Side-chain replacements in a minibinder against a TsaA-like protein

The binder covers a surface built mostly of loops on a TsaA-like domain-containing protein from Sulfolobaceae. That surface mixes charged side chains with exposed aromatic and aliphatic ones.

Target sequence: MSVCFKYIGYIKRKDNSSSRQDIVEVIVDKEYEEGLTGIEGFSHIILVYHLHLVNEYRLIRDRDNIKIGVFATRSQFRPNPIGISVCELVKREGNILYVRGVNAYDGTPVLDIKPYDEWDRVEKIRVPFWHNAK

Starting minibinder, 82 residues: GYTKKEVLKKLPEIFKAAKKEVKKSDFDEEDAKLLIKFADHSHERLSKLVKEDKMDPDKALKLAKSVAADVANGSDDGQFSN

Backbone model:
Amino acid sequence: MSVCFKYIGYIKRKDNSSSRQDIVEVIVDKEYEEGLTGIEGFSHIILVYHLHLVNEYRLIRDRDNIKIGVFATRSQFRPNPIGISVCELVKREGNILYVRGVNAYDGTPVLDIKPYDEWDRVEKIRVPFWHNAK
Amino acid sequence: GYTKKEVLKKLPEIFKAAKKEVKKSDFDEEDAKLLIKFADHSHERLSKLVKEDKMDPDKALKLAKSVAADVANGSDDGQFSN
């Protein structure tokens, strides 16, 4: 059994460097534009997008004799290839949000936008020794 | 920039090179299969969008190079290696 979600917009990049430091545009479809009302009061947002070029997944990977489940990773090769990024909201112009902190490709469809607030904040974390974040 | 015809000629070469790098690498067999399928799907989709005038050929070429680089490196966090 599956469910269908609508795309509400897409990510637009000027180049394909994929840098999280670049300011990129989140183009929200005009029919959803009024849903952005009030968004500018947040310095940060959570962007949820579809890694739409992915069509396969693997639940378990073996890395250096350690078995790691896909949900303990950020691999796109997962049952639902959803990407998530906490982004700085730089500015808004109508249906366009200018954000920093997302590395998705140009044209990546957006599924949802949520504000980032203080109950999402975690100051100290622990990760396993096999975890390598860039 | 590149024309539609030039990009459609370059796309197969780009993805073929990325798949060759995957086959030369020490990825396990199942990961290599995933990366090759991702490359093939990306190639087919980008080619279709360019053929149907639904994507700027120059943007498609740049995106193809980014995807191919991720394939060759075994990246599995979209834009980052794991």
């Amino acid at each position: 059994m599956s469910v269908c979600f609508k795309y509400i917009g897409y990510i637009k990049r000027k180049d394909n460097s994929s840098s999280r430091q670049d300011i990129v545009e989140v183009i929200v479809d005009k029919e959803y534009e009024e849903g952005l009302t009030g968004i500018e009061g947040f310095s940060h947002i959570i962007l949820v997008y579809h890694l739409h070029l992915v069509n396969e997944y693997r639940l378990i990977r073996d890395r250096d004799n350690i078995k790691i489940g896909v949900f303990a990773t950020r691999s796109q090769f997962r049952p639902n290839p959803i990407g998530i990024s906490v982004c700085e909201l730089v500015k808004r112009e109508g249906n366009i949000l200018y954000v920093r902190g997302v590395n998705a490709y140009d044209g990546t469809p957006v599924l949802d936008i949520k504000p980032y607030d203080e109950w999402d904040r975690v100051e100290k974390i622990r990760v396993p020794f096999w975890h390598n974040a860039k | 920039g590149y024309t539609k015809k030039e990009v459609l000629k370059k796309l197969p070469e780009i993805f073929k090179a990325a798949k060759k790098e995957v086959k030369k690498s020490d990825f396990d067999e199942e990961d290599a299969k995933l990366l090759i399928k991702f490359a093939d799907h990306s190639h087919e989709r980008l080619s279709k969008l360019v053929k149907e005038d639904k994507m700027d050929p120059d943007k498609a070429l740049k995106l193809a190079k980014s995807v191919a680089a991720d394939v060759a490196n075994g990246s599995d966090d979209g834009q980052f290696s794991n």

In the starting model, the binder's helix 2 runs from target Arg58 and Arg61, past Phe77, to His52 and Leu53. Helix 3 lies against target Tyr105, and the loop that follows meets target Ser75, Gln76 and Phe77. Every structure here, and every gain, loss or lack of change, is a computational estimate, not a measurement.

Replacements are always in the binder. Each design is made from, and compared with, the parent sequence, meaning the best design so far.

1. If p.Gln79Ile/p.Asn82Arg were made, would the binder lose grip on the target? No, its predicted grip stays about the same, and the parent sequence is kept. In the terminal loop, Gln79 only grazes target Asn103, and Ile79 only grazes target Arg63 and Thr73. Position 82 has no lasting contact either way, so there seems to be little to lose.

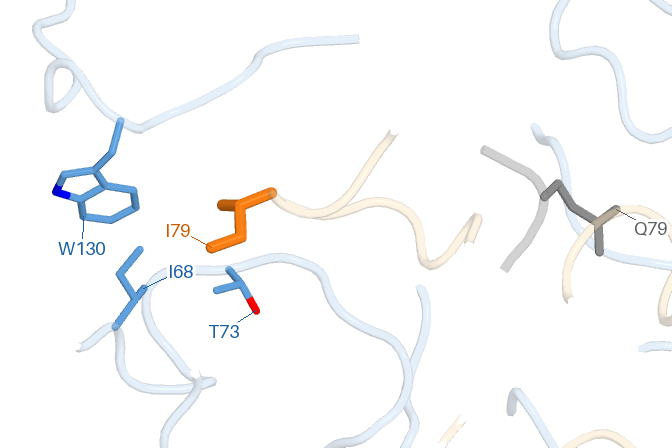
p.Gln79Ile near target Ile68, Thr73 and Trp130, with the old binder laid onto the new pose, the old side chain gray, the new one orange and target residues blue. These views use one predicted model apiece and draw its polar contacts as dashes; the text goes by what most predictions agree on, which may be fewer bonds.

2. In the model, does p.Asp28Thr/p.Asp31Ala tighten or loosen the complex? It loosens it greatly and is dropped. Loop residue Asp28 forms a salt bridge with target Arg58, and Asp31 of helix 2 pairs with target Arg58 and Arg61. The variant cannot be placed reliably. Removing both negative charges beside these arginines is a plausible cause, though neither replacement is tested alone.

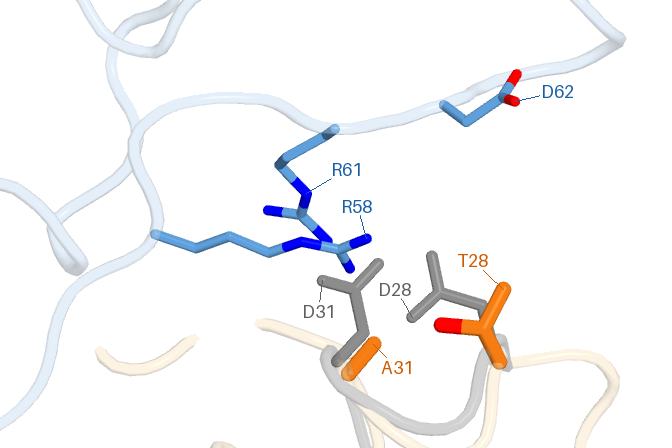
p.Asp28Thr/p.Asp31Ala laid onto the earlier pose, with target Arg58, Arg61 and Asp62.

3. What is the net effect of p.Lys59Arg on binding? A predicted gain, and this design becomes the parent sequence. On helix 3, Lys59 only brushes target Lys12, Asn16 and Asp106, whereas Arg59 forms a salt bridge with that aspartate. The charge is unchanged, so the benefit probably comes from the reach and shape of the guanidinium group.

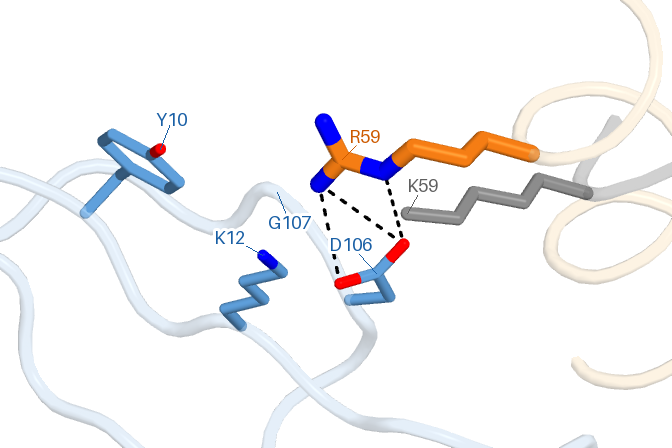
p.Lys59Arg with target Tyr10, Lys12, Asp106 and Gly107.

4. Would a p.Ser81Asp variant lose its grip? No, the computed grip is much the same, and Ser81 stays. Its backbone hydrogen bond to target Arg20 gives way to a salt bridge with the same residue, and the backbone of binder Asp76 gains a bond to target Ser75. Trading polar contacts in a loop may yield little because water competes for both partners.

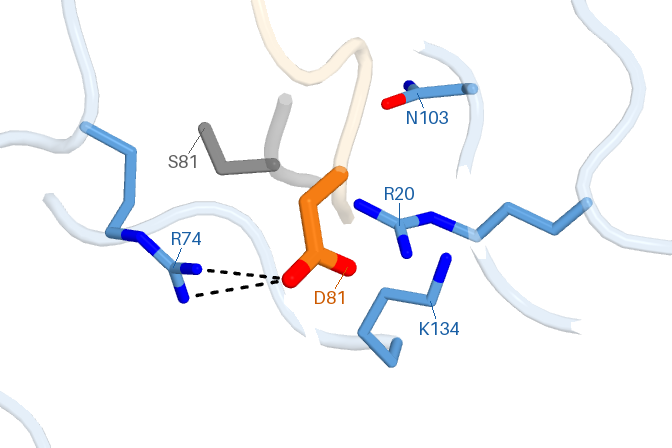
p.Ser81Asp with target Arg20, Arg74, Asn103 and Lys134.

5. Does p.Phe80Ala tighten or loosen the modelled complex? Neither to any clear degree, so the parent sequence stands. Phe80 rests against target Ala104 and bonds through its backbone to target Asn103, while Ala80 touches target Tyr105 instead. That a whole ring can go suggests this loop position is no anchor.

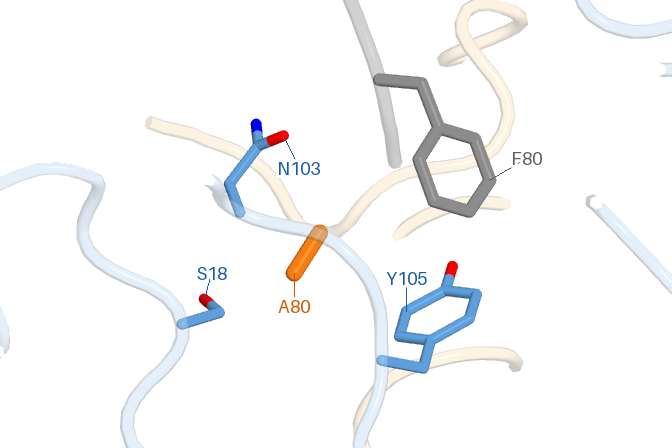
p.Phe80Ala with target Ser18, Asn103 and Tyr105, the old binder laid onto the new pose.

6. What is the net effect of altering the parent sequence by p.Asp31Ser/p.Phe80Ile/p.Ser81Tyr? Essentially none is predicted, and nothing is carried forward. Ser31 hydrogen-bonds to target Arg58, in place of salt bridges to target Arg58, Arg61 and Arg63, and Ile80 and Tyr81 only skim the surface. Binder Leu34 loses some packing, but binder Glu30 gains a salt bridge to target Arg58. Neighbouring acids may therefore cover for Asp31, including Asp28, which design 2 lacks.

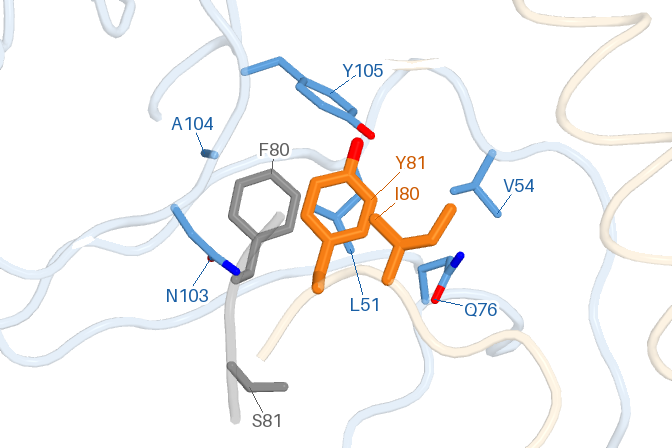
p.Phe80Ile/p.Ser81Tyr with target Gln76, Asn103, Ala104 and Tyr105, the old binder laid onto the new pose.

7. If p.Ser66Lys were made, would the binder lose grip? No, its grip is expected to tighten, and Lys66 joins the parent sequence. Both residues lie against target Tyr105 from helix 3, but lysine also hydrogen-bonds to target Ser18. Its long carbon chain probably lets it cover the ring while its amine reaches a more distant partner.

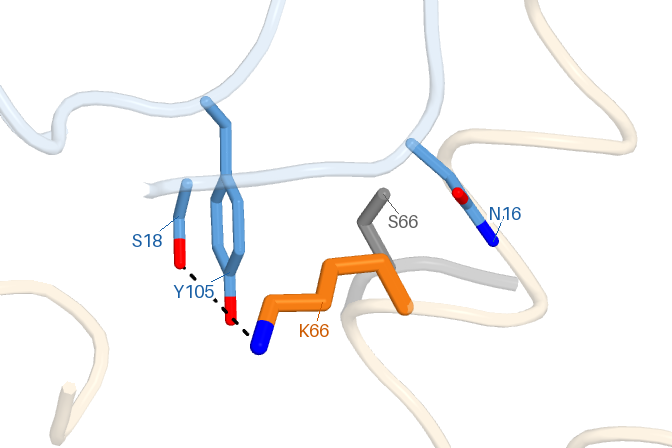
p.Ser66Lys with target Asn16, Ser18 and Tyr105.

8. In the model, does p.Arg59Val/p.Lys66Asn tighten or loosen the complex? It loosens it sharply and is set aside. Val59 loses the salt bridge to target Asp106 and the packing against target Lys12. Asn66 still meets target Tyr105 but makes no bond to target Ser18. Both helix 3 positions lose length and positive charge, so their shares of the loss cannot be separated.

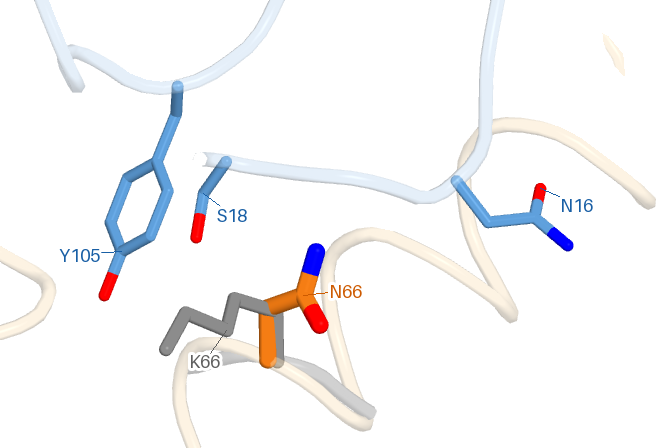
p.Lys66Asn with target Asn16, Ser18 and Tyr105.

9. What does p.Phe38Lys/p.His41Asn/p.Asp77Glu do to binding overall? It gives a predicted gain, and all three replacements are carried forward. On helix 2, Phe38 sits against target Leu53, Val54 and Phe77. Lys38 keeps much of that packing and adds hydrogen bonds to target Gln76 and Tyr105, which a phenyl ring cannot make. Asn41 bonds to the target backbone at His52 as well as Leu53, while loop position 77 trades a salt bridge with target Lys134 for contact with target Arg74. The new hydrogen bonds may explain the gain, but this design isolates no single replacement.

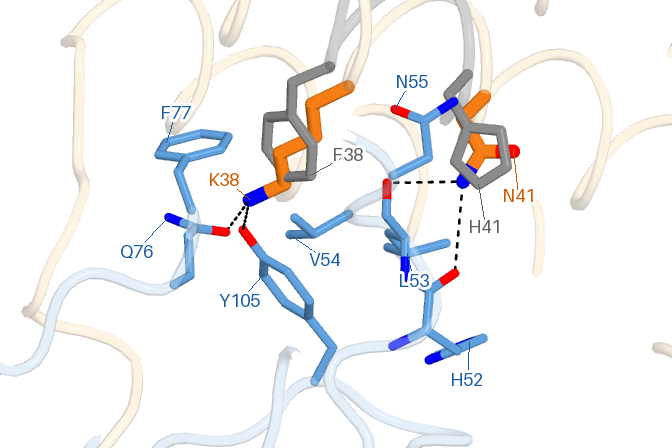
p.Phe38Lys/p.His41Asn with target His52, Leu53, Gln76, Phe77 and Tyr105.

10. Would p.Asp70His cost the binder its grip? Yes, the predicted grip loosens severely, so Asp70 stays. This helix 3 aspartate lies against target Tyr105 and hydrogen-bonds to it. With histidine, the model finds no trustworthy arrangement. A compact carboxylate presumably suits the tyrosine hydroxyl better than a bulkier, mostly neutral ring does.

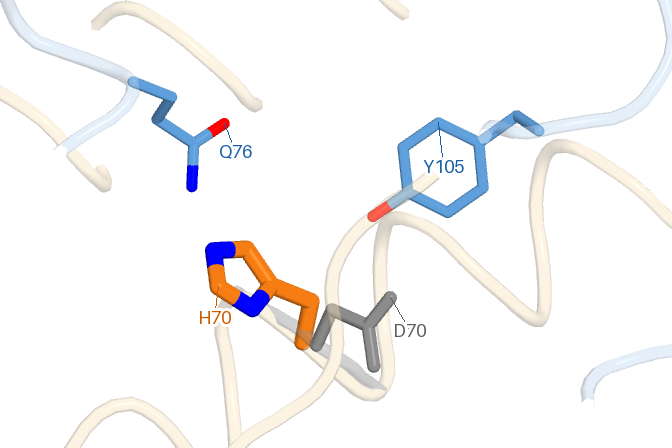
p.Asp70His laid onto the earlier pose, with target Gln76 and Tyr105.

11. Does p.Arg45Asn tighten or loosen the complex? Neither; modelled binding is about the same, and the parent sequence is kept. Arg45, on helix 2, touches target His52 and bonds to its backbone, whereas Asn45 leans on target Leu53. Contacts elsewhere come and go, but the arginine's hydrogen bond appears dispensable.

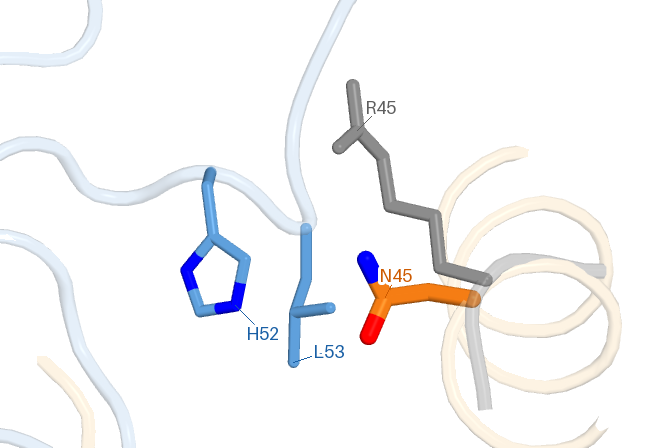
p.Arg45Asn with target His52 and Leu53.

12. What is the net effect of p.Arg59Tyr/p.Ser75Gln/p.Gln79Tyr? A loss in computed binding, and the design is dropped. Gln79 touches only target Leu51, while Tyr79 packs broadly and hydrogen-bonds to target His52, Leu53 and Tyr105. Gln75 preserves the backbone bond to target Gln76. However, Tyr59 gives up the salt bridge to target Asp106, and binder Glu30 loses its bridge to target Arg58. Those losses may outweigh the richer loop contacts.

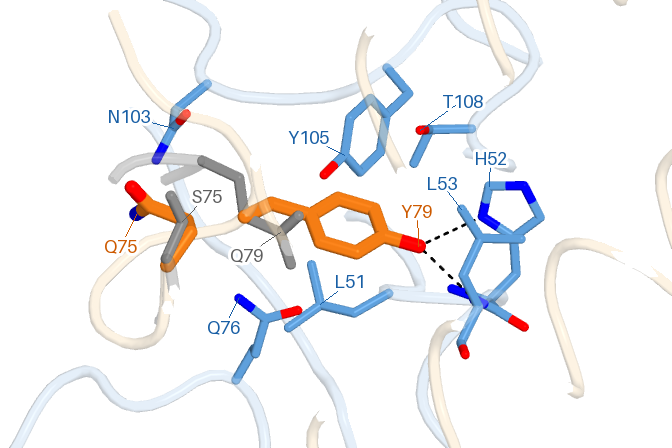
p.Ser75Gln/p.Gln79Tyr with target Leu51, His52, Leu53, Gln76 and Tyr105.

13. If p.Lys38Ala were made, would the binder lose grip? Yes, its modelled grip loosens, and Lys38 is retained. Alanine reaches only target Phe77, losing contact with target Leu53 and the hydrogen bonds to target Gln76 and Tyr105. Made alone, this replacement indicates that the lysine side chain contributes in its own right.

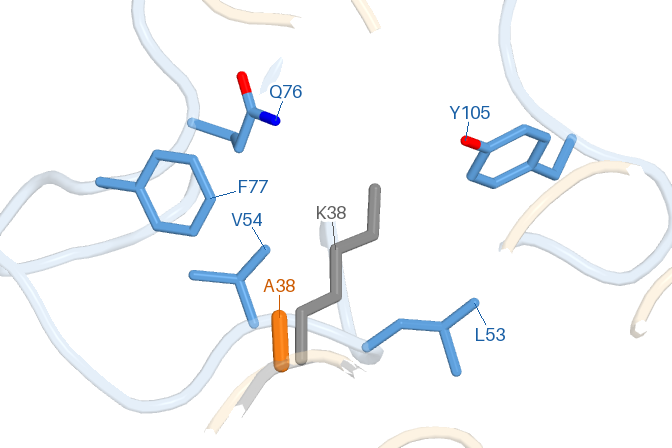
p.Lys38Ala with target Leu53, Val54, Gln76, Phe77 and Tyr105.

14. In the model, does p.Leu63Glu/p.Val67Ile/p.Gln79Met tighten or loosen the complex? It loosens it greatly and is discarded. In the parent sequence, Leu63 and Val67 of helix 3 cover target Tyr105, Val67 also meets target Leu53, and Gln79 touches target Leu51. The variant's placement is too uncertain to give contacts. A charge in this nonpolar patch is a likely cause, though crowding by Ile67 or an effect of Met79 remains possible.

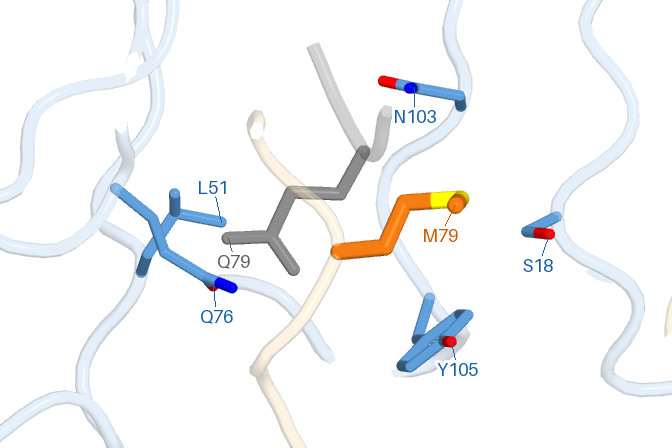
p.Gln79Met with target Ser18, Leu51, Gln76, Asn103 and Tyr105.

15. How does binding change, on balance, with p.Asn41Arg/p.Arg45Val? A net gain is predicted, and both replacements enter the parent sequence. Arg41 keeps the bond to the backbone of target His52 and the contact with target Asn55, but now packs against target Leu53 instead of bonding to it. Position 45 leaves target His52 and also settles on that leucine. Better nonpolar cover of the leucine may be the reason, with credit going to the pair.

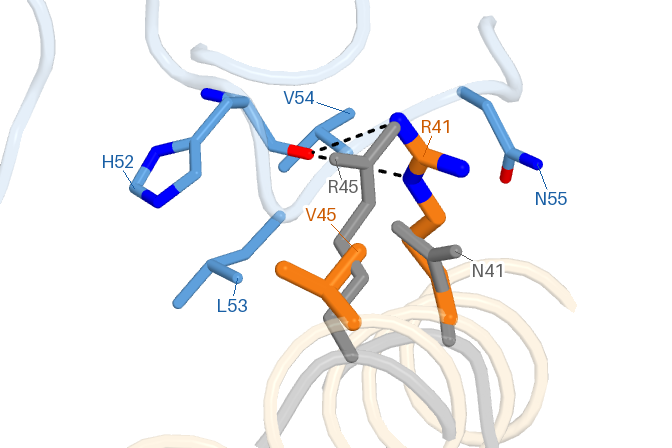
p.Asn41Arg/p.Arg45Val with target His52, Leu53, Val54 and Asn55.

16. Would a p.Ser75Thr variant lose grip? No, its expected grip is about the same, and the binder keeps Ser75. Either residue bonds to target Gln76 through the loop's backbone, so an extra side-chain methyl group apparently matters little.

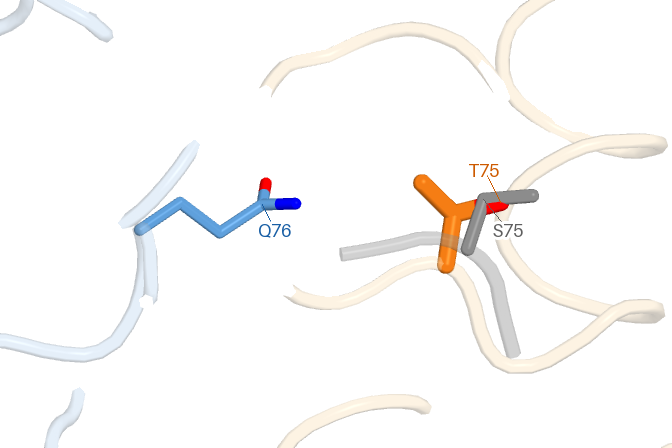
p.Ser75Thr with target Gln76.

17. Does p.Arg59Tyr tighten or loosen the modelled complex? It loosens it by a wide margin, so Arg59 remains. Tyrosine touches target Asp106 and hydrogen-bonds to it, but cannot form arginine's salt bridge. That ion pair seems well worth the nearby like charge of target Lys12, which also fits designs 8 and 12.

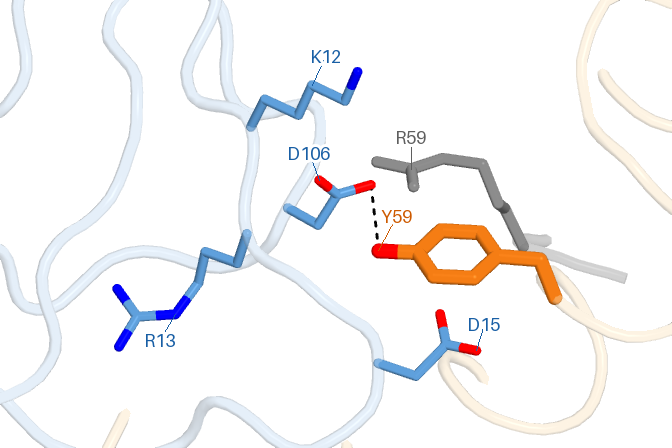
p.Arg59Tyr with target Lys12, Arg13, Asp15 and Asp106.

18. What is the net effect of p.Lys38Arg/p.Phe80Trp? A predicted loss in binding, and neither replacement is kept. Arg38 holds on to target Phe77 and Tyr105 but loses target Val54 and Gln76, and binder Leu35 comes away from target Phe77. Trp80 meets target Asn103, where Phe80 has no stable partner. The broad guanidinium may fit less well than lysine's small amine, although the tryptophan could share the blame.

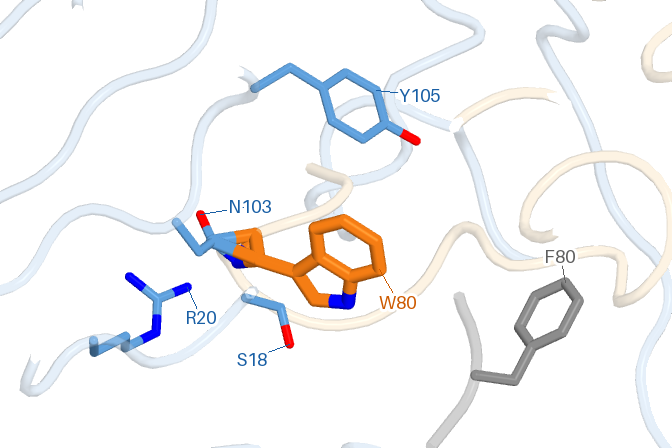
p.Phe80Trp with target Ser18, Arg20, Asn103 and Tyr105, the old binder laid onto the new pose.

19. If p.Lys38Leu were made, would the binder lose grip? Yes, its computed grip loosens, and the parent sequence stands. Leucine rests against target Leu53 and Phe77 but cannot make lysine's hydrogen bonds to target Gln76 and Tyr105. Binder Ser75 also loses its backbone bond to target Gln76. Nonpolar packing alone appears to fall short here.

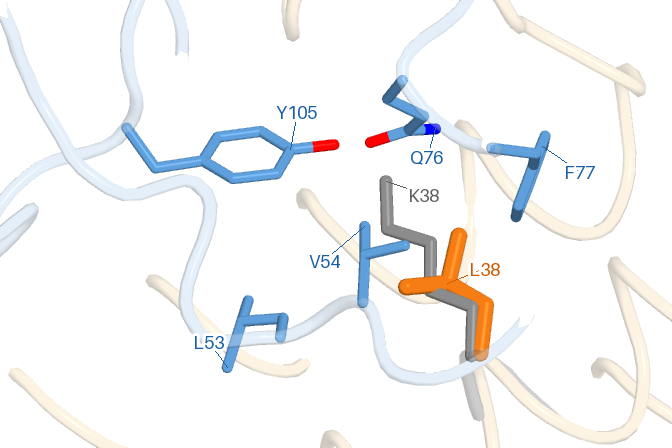
p.Lys38Leu with target Leu53, Val54, Gln76, Phe77 and Tyr105.

The best overall is design 15, which has a confidently modelled interface and is predicted to bind far better than the start. It differs from the start by p.Phe38Lys/p.His41Arg/p.Arg45Val/p.Lys59Arg/p.Ser66Lys/p.Asp77Glu.

Final sequence: GYTKKEVLKKLPEIFKAAKKEVKKSDFDEEDAKLLIKKADRSHEVLSKLVKEDKMDPDRALKLAKKVAADVANGSDEGQFSN

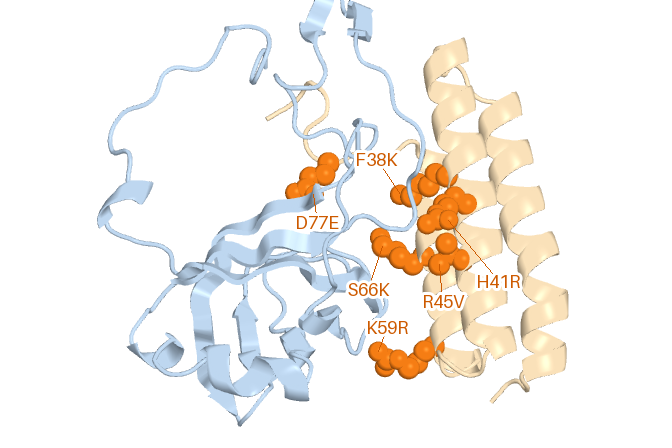
The whole final complex, with the target pale blue, the binder pale orange and side chains that differ from the start as orange spheres.

On helix 3, the predictions favor arginine at 59 to pair with target Asp106, and lysine at 66 to reach target Ser18. Around target Tyr105, they favor the small hydrogen-bond acceptor Asp70 and, less certainly, nonpolar Leu63 and Val67.

On helix 2, they favor Lys38, whose carbon chain can lie against target Phe77 while its tip bonds to target Gln76 and Tyr105. They also favor Arg41 with Val45 over target Leu53, and acidic side chains among positions 28, 30 and 31 facing target Arg58 and Arg61.

The predictions argue against tyrosine at 59, histidine at 70, alanine or leucine at 38, removing Asp28 and Asp31 together, and probably a charge at 63. No design altering binder position 75 or 79 to 82 improves predicted binding, even where it adds contacts.